# Mutations in a minibinder against a Shewanella DUF2057 protein

The target was a DUF2057 domain-containing protein from Shewanella.

Target sequence: MKKFISVIALSIASFASQAASVSFPESIEVLAVNGLSNVDSRYLELDQGQNLIEVQYRDLFETNAEDSNWVRSEPLYLYIDLETTANYKAFTPNIVSEEDAYLFIDNPTIKLNDGMGSEKQVSLMTHGQLMTKLLLSKQ

Starting binder sequence: NEKVPETGLSKQVVLFELIKFNRTLMRKRRELAGKDPKKSEEYLEEYKASKPANLDFLKSLNDEEIVKRYEEEMAKIEAEN

A model of the two together, with the target as the first chain:
Amino acid sequence: MKKFISVIALSIASFASQAASVSFPESIEVLAVNGLSNVDSRYLELDQGQNLIEVQYRDLFETNAEDSNWVRSEPLYLYIDLETTANYKAFTPNIVSEEDAYLFIDNPTIKLNDGMGSEKQVSLMTHGQLMTKLLLSKQ
Amino acid sequence: NEKVPETGLSKQVVLFELIKFNRTLMRKRRELAGKDPKKSEEYLEEYKASKPANLDFLKSLNDEEIVKRYEEEMAKIEAEN
Repeated sequence: MKKFISVIALSIASFASQAASVSFPESIEVLAVNGLSNVDSRYLELDQGQNLIEVQYRDLFETNAEDSNWVRSEPLYLYIDLETTANYKAFTPNIVSEEDAYLFIDNPTIKLNDGMGSEKQVSLMTHGQLMTKLLLSKQ
Repeated sequence: NEKVPETGLSKQVVLFELIKFNRTLMRKRRELAGKDPKKSEEYLEEYKASKPANLDFLKSLNDEEIVKRYEEEMAKIEAEN
């Protein structure tokens, strides 16, 4: 009887070693992770391997004291293969105006730093681009 | 536990995203019907065109339950519209 408890504890510890983390800047809101939309954090802990993260760029820009405007993208998709124990940080380009924001939305490319000395550029996909990618994968 | 080949994503994730894509098309169609009828009709045509492709893809995974789930959700979307 006592030995069953020990086995369960070891199994739980083994799963903890297969996680990665991903964080996003404040201008990038996480809408869903792997199809699950009840997400309320820019700081994610996810299993290693292929993950699908739905995000939205949004930020507020002021032109003067009386005039401000939200700029929002459509939902965008980060389709990424996460390495175990990596702590990824996402960065947008320097976006300081509405014009910068619209340029970003038109070609939404972020940088991902893996926390281990590597950094790469990744394009965020529209939902249609994601569907095309997934449907063509079997060919 | 079962992954869709070459995607690295589970069958359930792929199913959810296919359903969500179709639901989004019909929502946009509805939102634009009184504002931009031409664009609204383009969304409807995209919905109609995507269904056979999505269904063929899901059938290729040899899982009758996900095909049934997709068809059920498409029927719900069409009944709401």

All structures and binding changes here were predicted by computer, not measured in the lab.

## E17S

Binder Glu17, in the first helix, lay against target Leu52 and hydrogen-bonded to Tyr77 and His127, close to the target's like-charged Glu54. Modeling suggested that, upon E17S, the binder lost affinity. Serine only grazed target Asn34, Gly35 and Leu52, and the binder shifted, drawing its Phe21 off target Gly128 and Met131. Serine was probably too short to keep the hydrogen bonds.

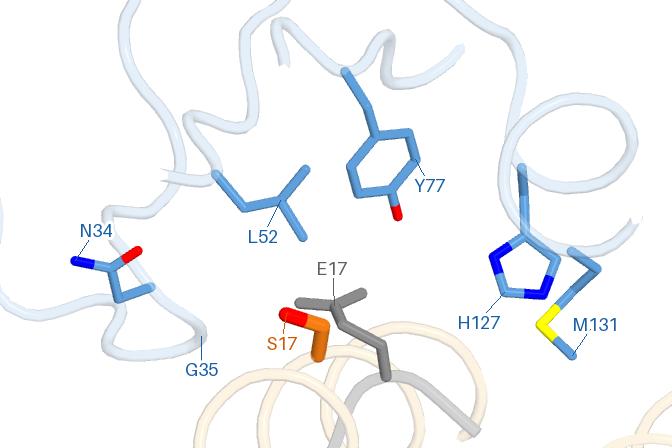
E17S near target Leu52, Tyr77 and His127, with the old side chain gray, the new one orange and target residues blue. Dashes in these pictures mark polar contacts in a single prediction; a bond that most other predictions lack is treated as absent in the text.

## E6T

Glu6, in the binder's opening loop, rested on target Ser137. Binding was evaluated for E6T, which hurt it badly in the prediction. The mutant could not be placed reliably on the target, a result that one small contact did not explain.

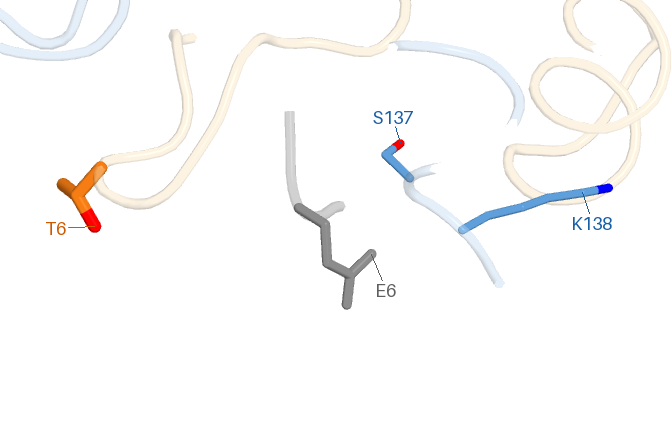
E6T laid onto the earlier design's pose, beside target Ser137 and Lys138.

## L9K and F16V

The binder's loop residue Leu9 nestled among target Leu52, Tyr79 and Leu134, while its first-helix Phe16 brushed target Gly35. Per the model, L9K with F16V probably lowered affinity sharply. No convincing complex emerged. A charge in that hydrophobic patch was a plausible cause, though the mutations were not separated.

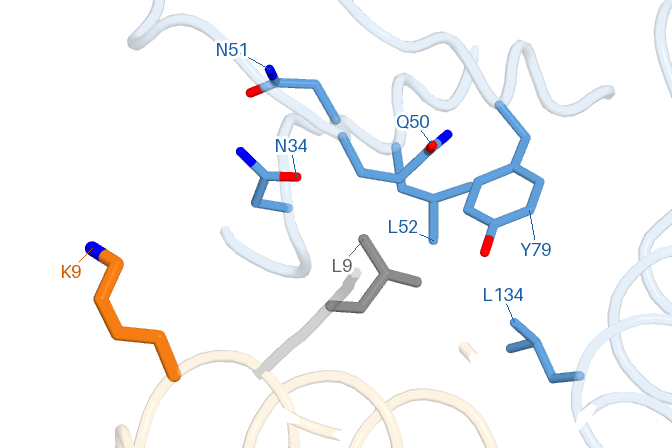
L9K laid onto the earlier design's pose, among target Leu52, Tyr79 and Leu134.

## L9Y

L9Y put an aromatic ring where the binder's leucine had met target Leu52, Tyr79 and Leu134. The predicted consequence was much worse binding. With no dependable pose, new contacts could not be read, but the patch may have been too snug for tyrosine.

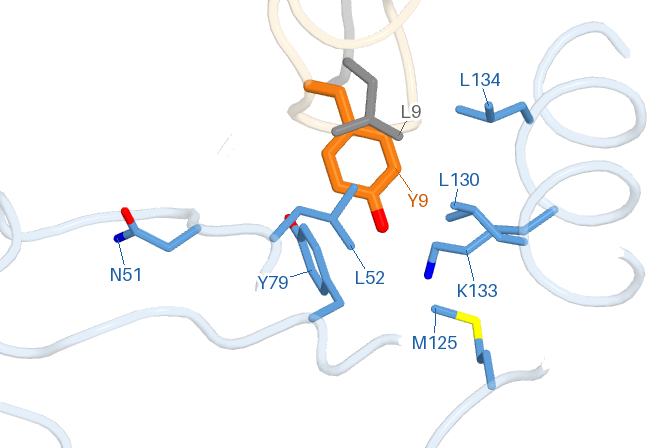
L9Y among target Leu52, Tyr79, Leu130 and Leu134.

## E17M

E17M removed the binder carboxylate beside target Tyr77 and His127. When it was applied, contact with the target was expected to weaken greatly. Methionine touched target Leu52 and Leu130 but made none of glutamate's hydrogen bonds, and binder Leu9 lost target Leu52. Hydrophobic packing apparently could not replace the polar interactions.

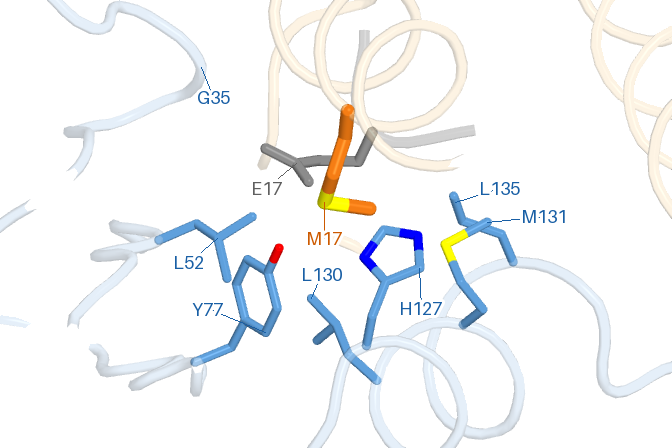
E17M near target Leu52, Tyr77, His127 and Leu130.

## E17A and D56T

This mutant trimmed the binder's hydrogen-bonding Glu17 to alanine and changed its second-helix Asp56, which skimmed target Lys138, to threonine. It was predicted to bind less tightly than the running best, still the starting design. Ala17 scarcely reached target Leu130, Met131 and Leu134, and Thr56 made no lasting contact. A new salt bridge from binder Arg27 to target Glu74 seemingly did not offset the losses.

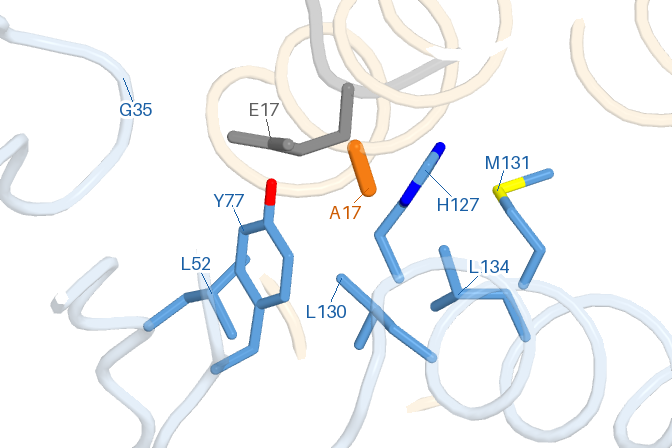
E17A near target Tyr77, His127, Leu130 and Met131.

## E17L and F21Y

Binder Glu17 hydrogen-bonded to target Tyr77 and His127, and binder Phe21, one helical turn along, covered target His127, Gly128 and Met131. Modeling suggested that, upon E17L and F21Y, the binder lost much of its affinity. Leu17 met target Leu52, Tyr77 and Leu130 without hydrogen bonds, and Tyr21 kept only His127. Either loss could have contributed.

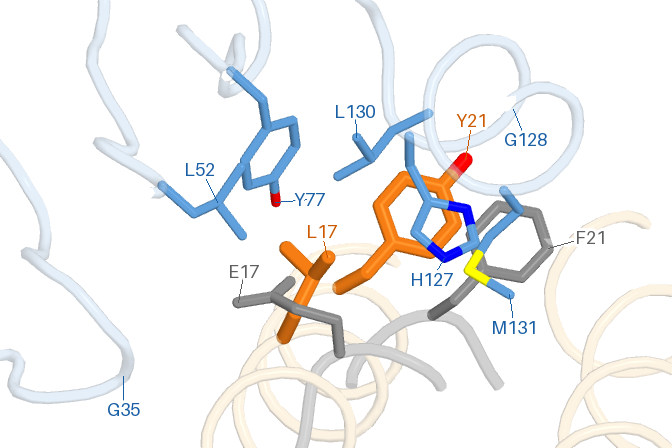
E17L and F21Y near target Leu52, Tyr77, His127 and Met131.

## E17K and N54S

Binder Glu17 sat near the target's acidic Glu54, and binder Asn54, in the second helix, just reached target Leu135. Binding was computed for E17K with N54S, which hurt it severely. No trustworthy pose remained. Lysine might have attracted target Glu54, but it cannot accept hydrogen bonds as glutamate does, which probably mattered more. N54S was not tested alone.

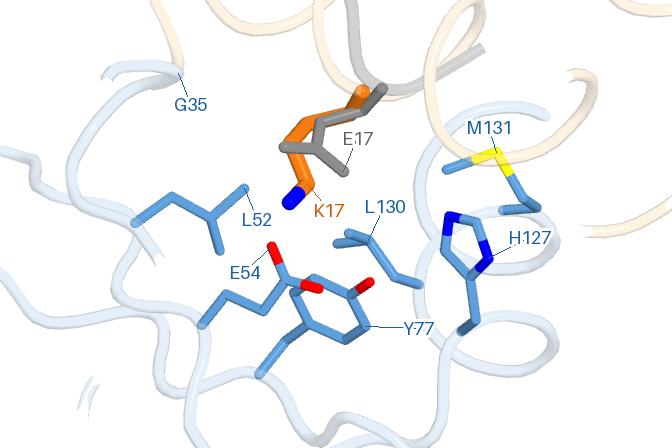
E17K near target Glu54, Tyr77 and His127.

## F21Y and S40A

Binder Phe21 lay across target His127, Gly128 and Met131, whereas Ser40, in the binder's second helix, had no regular target partner. Per the model, F21Y with S40A probably left affinity about the same. Tyrosine kept all of the ring's contacts, and Ala40 stayed out of the interface. This suggested that E17L had been the main liability in the earlier pairing. Neither mutation was carried forward.

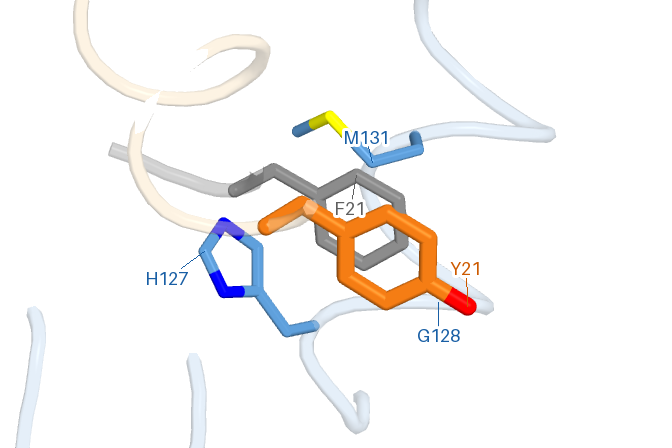
F21Y against target His127, Gly128 and Met131.

## L9P

L9P replaced the binder leucine lodged among target Leu52, Tyr79 and Leu134. The modeled consequence was a steep drop in binding, with no reliable placement on the target. Proline has less reach and restricts the backbone, and either feature could have unseated the loop.

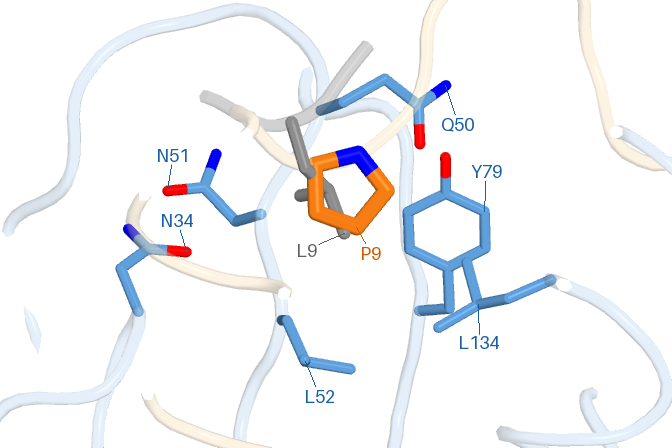
L9P among target Leu52, Tyr79 and Leu134.

## F16I

Binder Phe16 made only glancing contact with target Gly35. When F16I was applied, binding was expected to strengthen, and this mutant became the running best. Isoleucine touched Gly35 just as lightly, and binder Glu17 even lost its hydrogen bond to target Tyr77, so the contacts did not explain the gain.

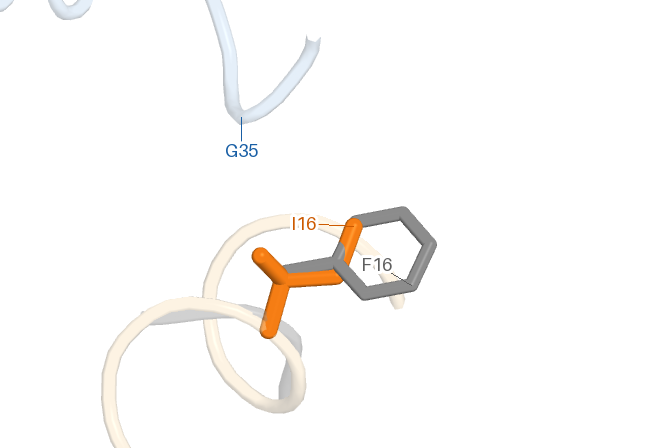
F16I beside target Gly35.

## V13A

Val13, in the binder's first helix, leaned on Asn34 in a target loop. The V13A mutant was predicted to bind far less tightly than the running best. Alanine still met Asn34, but binder Met131 partner Leu18 no longer reached that target residue, and binder Phe21 lost target Gly128. A branched side chain here may have helped seat the whole helix.

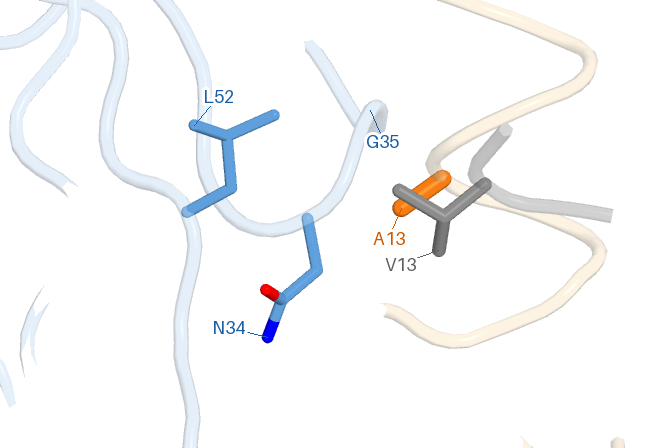
V13A near target Asn34, Gly35 and Leu52.

## V13T

V13T exchanged a methyl for a hydroxyl on the binder side chain facing target Asn34. Modeling suggested that the binder gained affinity, and V13T joined F16I in the running best. Threonine kept the packing and added a hydrogen bond to the Asn34 backbone. It probably suited the site by offering valine's shape together with a polar group.

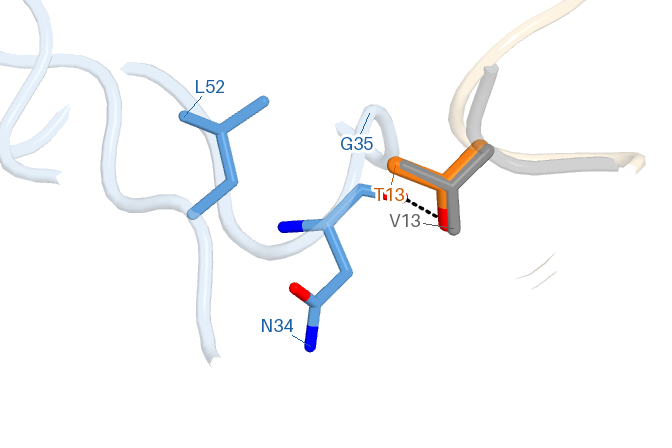
V13T near target Asn34, Gly35 and Leu52.

## I16T

In the running best, binder Ile16 now rested on target Gly35. Binding was evaluated for I16T, which neither helped nor hurt appreciably in the model. Threonine held the same contact, suggesting that a compact branched residue sufficed, whether polar or not. Ile16 was retained.

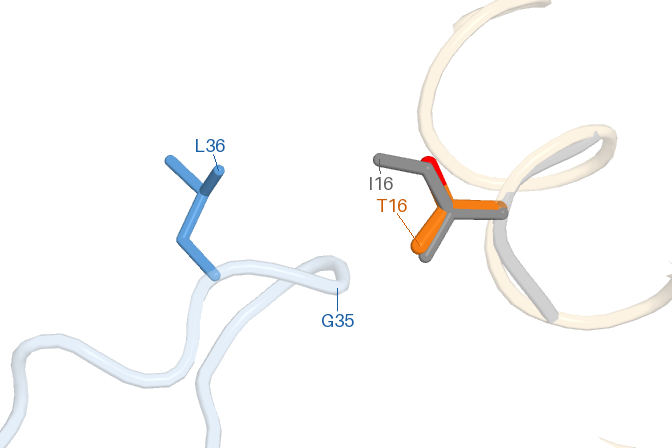
I16T beside target Gly35 and Leu36.

## F21L and F57I

Binder Phe21 covered target His127, Gly128 and Met131, and binder Phe57, in the second helix, lay on target Leu135 and Lys138. Per the model, F21L with F57I probably lowered affinity greatly. Leu21 lost Gly128, Ile57 lost Lys138, and the salt bridge from binder Lys28 to target Glu74 disappeared. The smaller side chains likely covered too little surface, though the share of each was unknown.

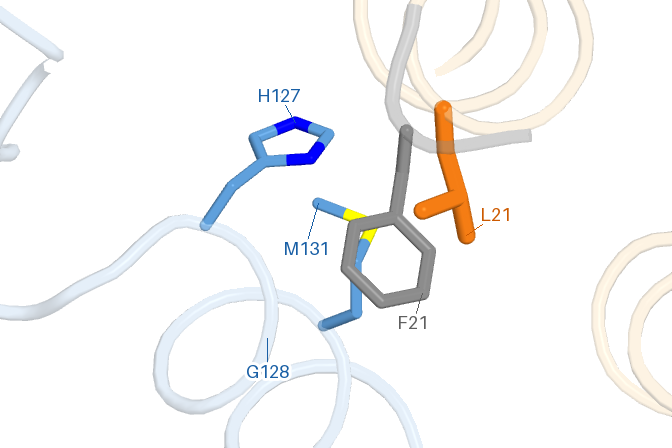
F21L against target His127, Gly128 and Met131.

## F21Y

F21Y, this time alone, added a hydroxyl to the binder ring lying on target His127, Gly128 and Met131. Predicted binding held about level. Tyrosine preserved those contacts, and binder Glu17 gained packing against target Tyr77. The ring seemed to matter more than the hydroxyl, and Phe21 stayed in the running best.

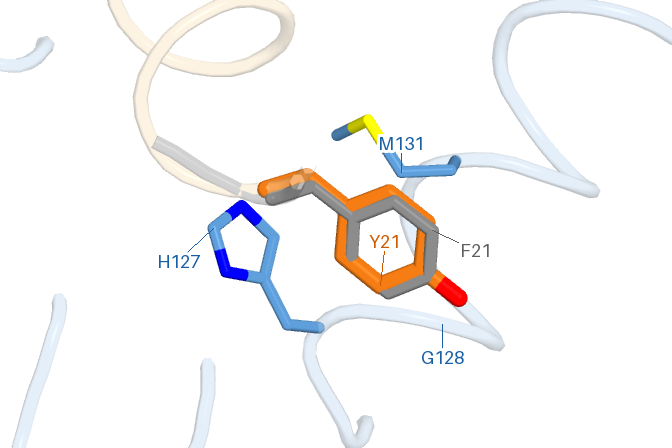
F21Y beside target His127, Gly128 and Met131.

## L9Q

Binder Leu9 now sat against target Gln50, Asn51, Leu52 and Tyr79. When L9Q was applied, contact with the target was expected to weaken drastically. As with lysine, tyrosine and proline, no credible pose resulted. Because glutamine is close to leucine in size, the site probably required hydrophobic character as well as fit.

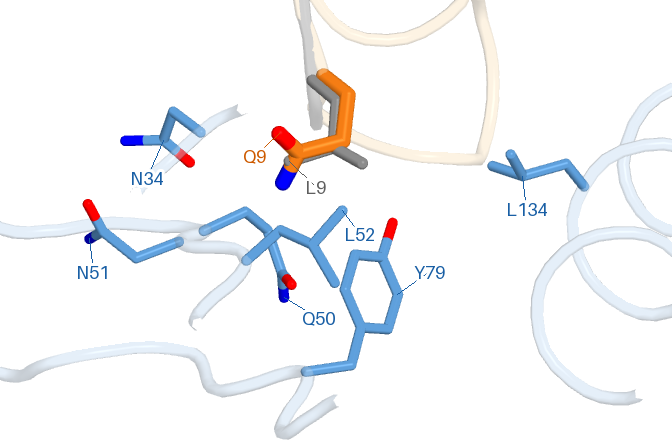
L9Q among target Gln50, Asn51, Leu52 and Tyr79.

## E6G and L18M

Binder Glu6 now only brushed target Tyr79, Ser137 and Lys138, while Leu18, in the binder's first helix, pressed on target Met131. The E6G and L18M mutant was predicted to bind more tightly than the running best, and replaced it. Gly6 grazed Tyr79 and Ser137, Met18 kept Met131, and binder Glu17 gained packing against target Tyr77. A freer loop or a more adaptable side chain at position 18 may have helped, but neither mutation was isolated.

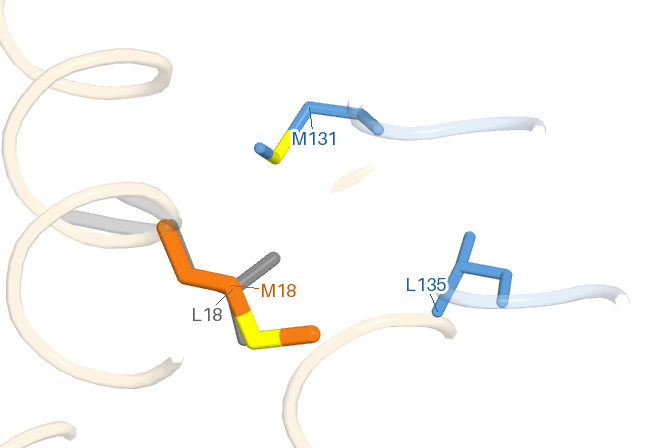
L18M near target Met131 and Leu135.

## What this target wants from a binder

The best design overall carried E6G, V13T, F16I and L18M. It was predicted to bind far better than the start, with a confidently modeled interface.

Final binder sequence: NEKVPGTGLSKQTVLIEMIKFNRTLMRKRRELAGKDPKKSEEYLEEYKASKPANLDFLKSLNDEEIVKRYEEEMAKIEAEN

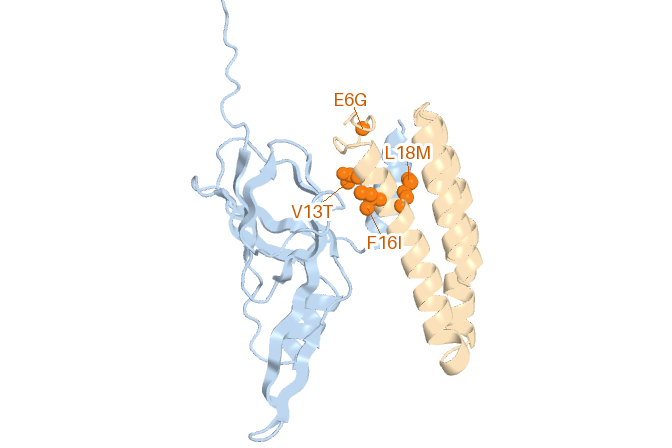
The final complex, with the target pale blue, the binder pale orange and the side chains that differ from the start as orange spheres.

In the binder's opening loop, the predictions favored leucine at position 9, against target Leu52 and Tyr79, over charged, polar, aromatic or proline replacements. Nearby, binder Thr7 made a backbone hydrogen bond to target Tyr79 and was never varied. Position 6 accepted glycine, in company with Met18, but fared poorly with threonine.

In the first helix, they favored glutamate at 17, hydrogen-bonded to target His127 and Tyr77 despite the nearby target Glu54. Every mutant with a short, hydrophobic or positive residue there was predicted to bind worse. They also favored threonine at 13 for the target's Asn34 backbone, isoleucine or threonine at 16 beside target Gly35, and phenylalanine or tyrosine at 21 across target His127, Gly128 and Met131.

Binder Met18 on target Met131, binder Phe57 on target Leu135 and Lys138, and salt bridges from the unvaried binder Lys20 and Lys28 to target Glu54 and Glu74 completed the interface. The predictions argued against replacing binder Leu9 or Glu17, shrinking position 13 to alanine, or removing the rings at 21 and 57 together.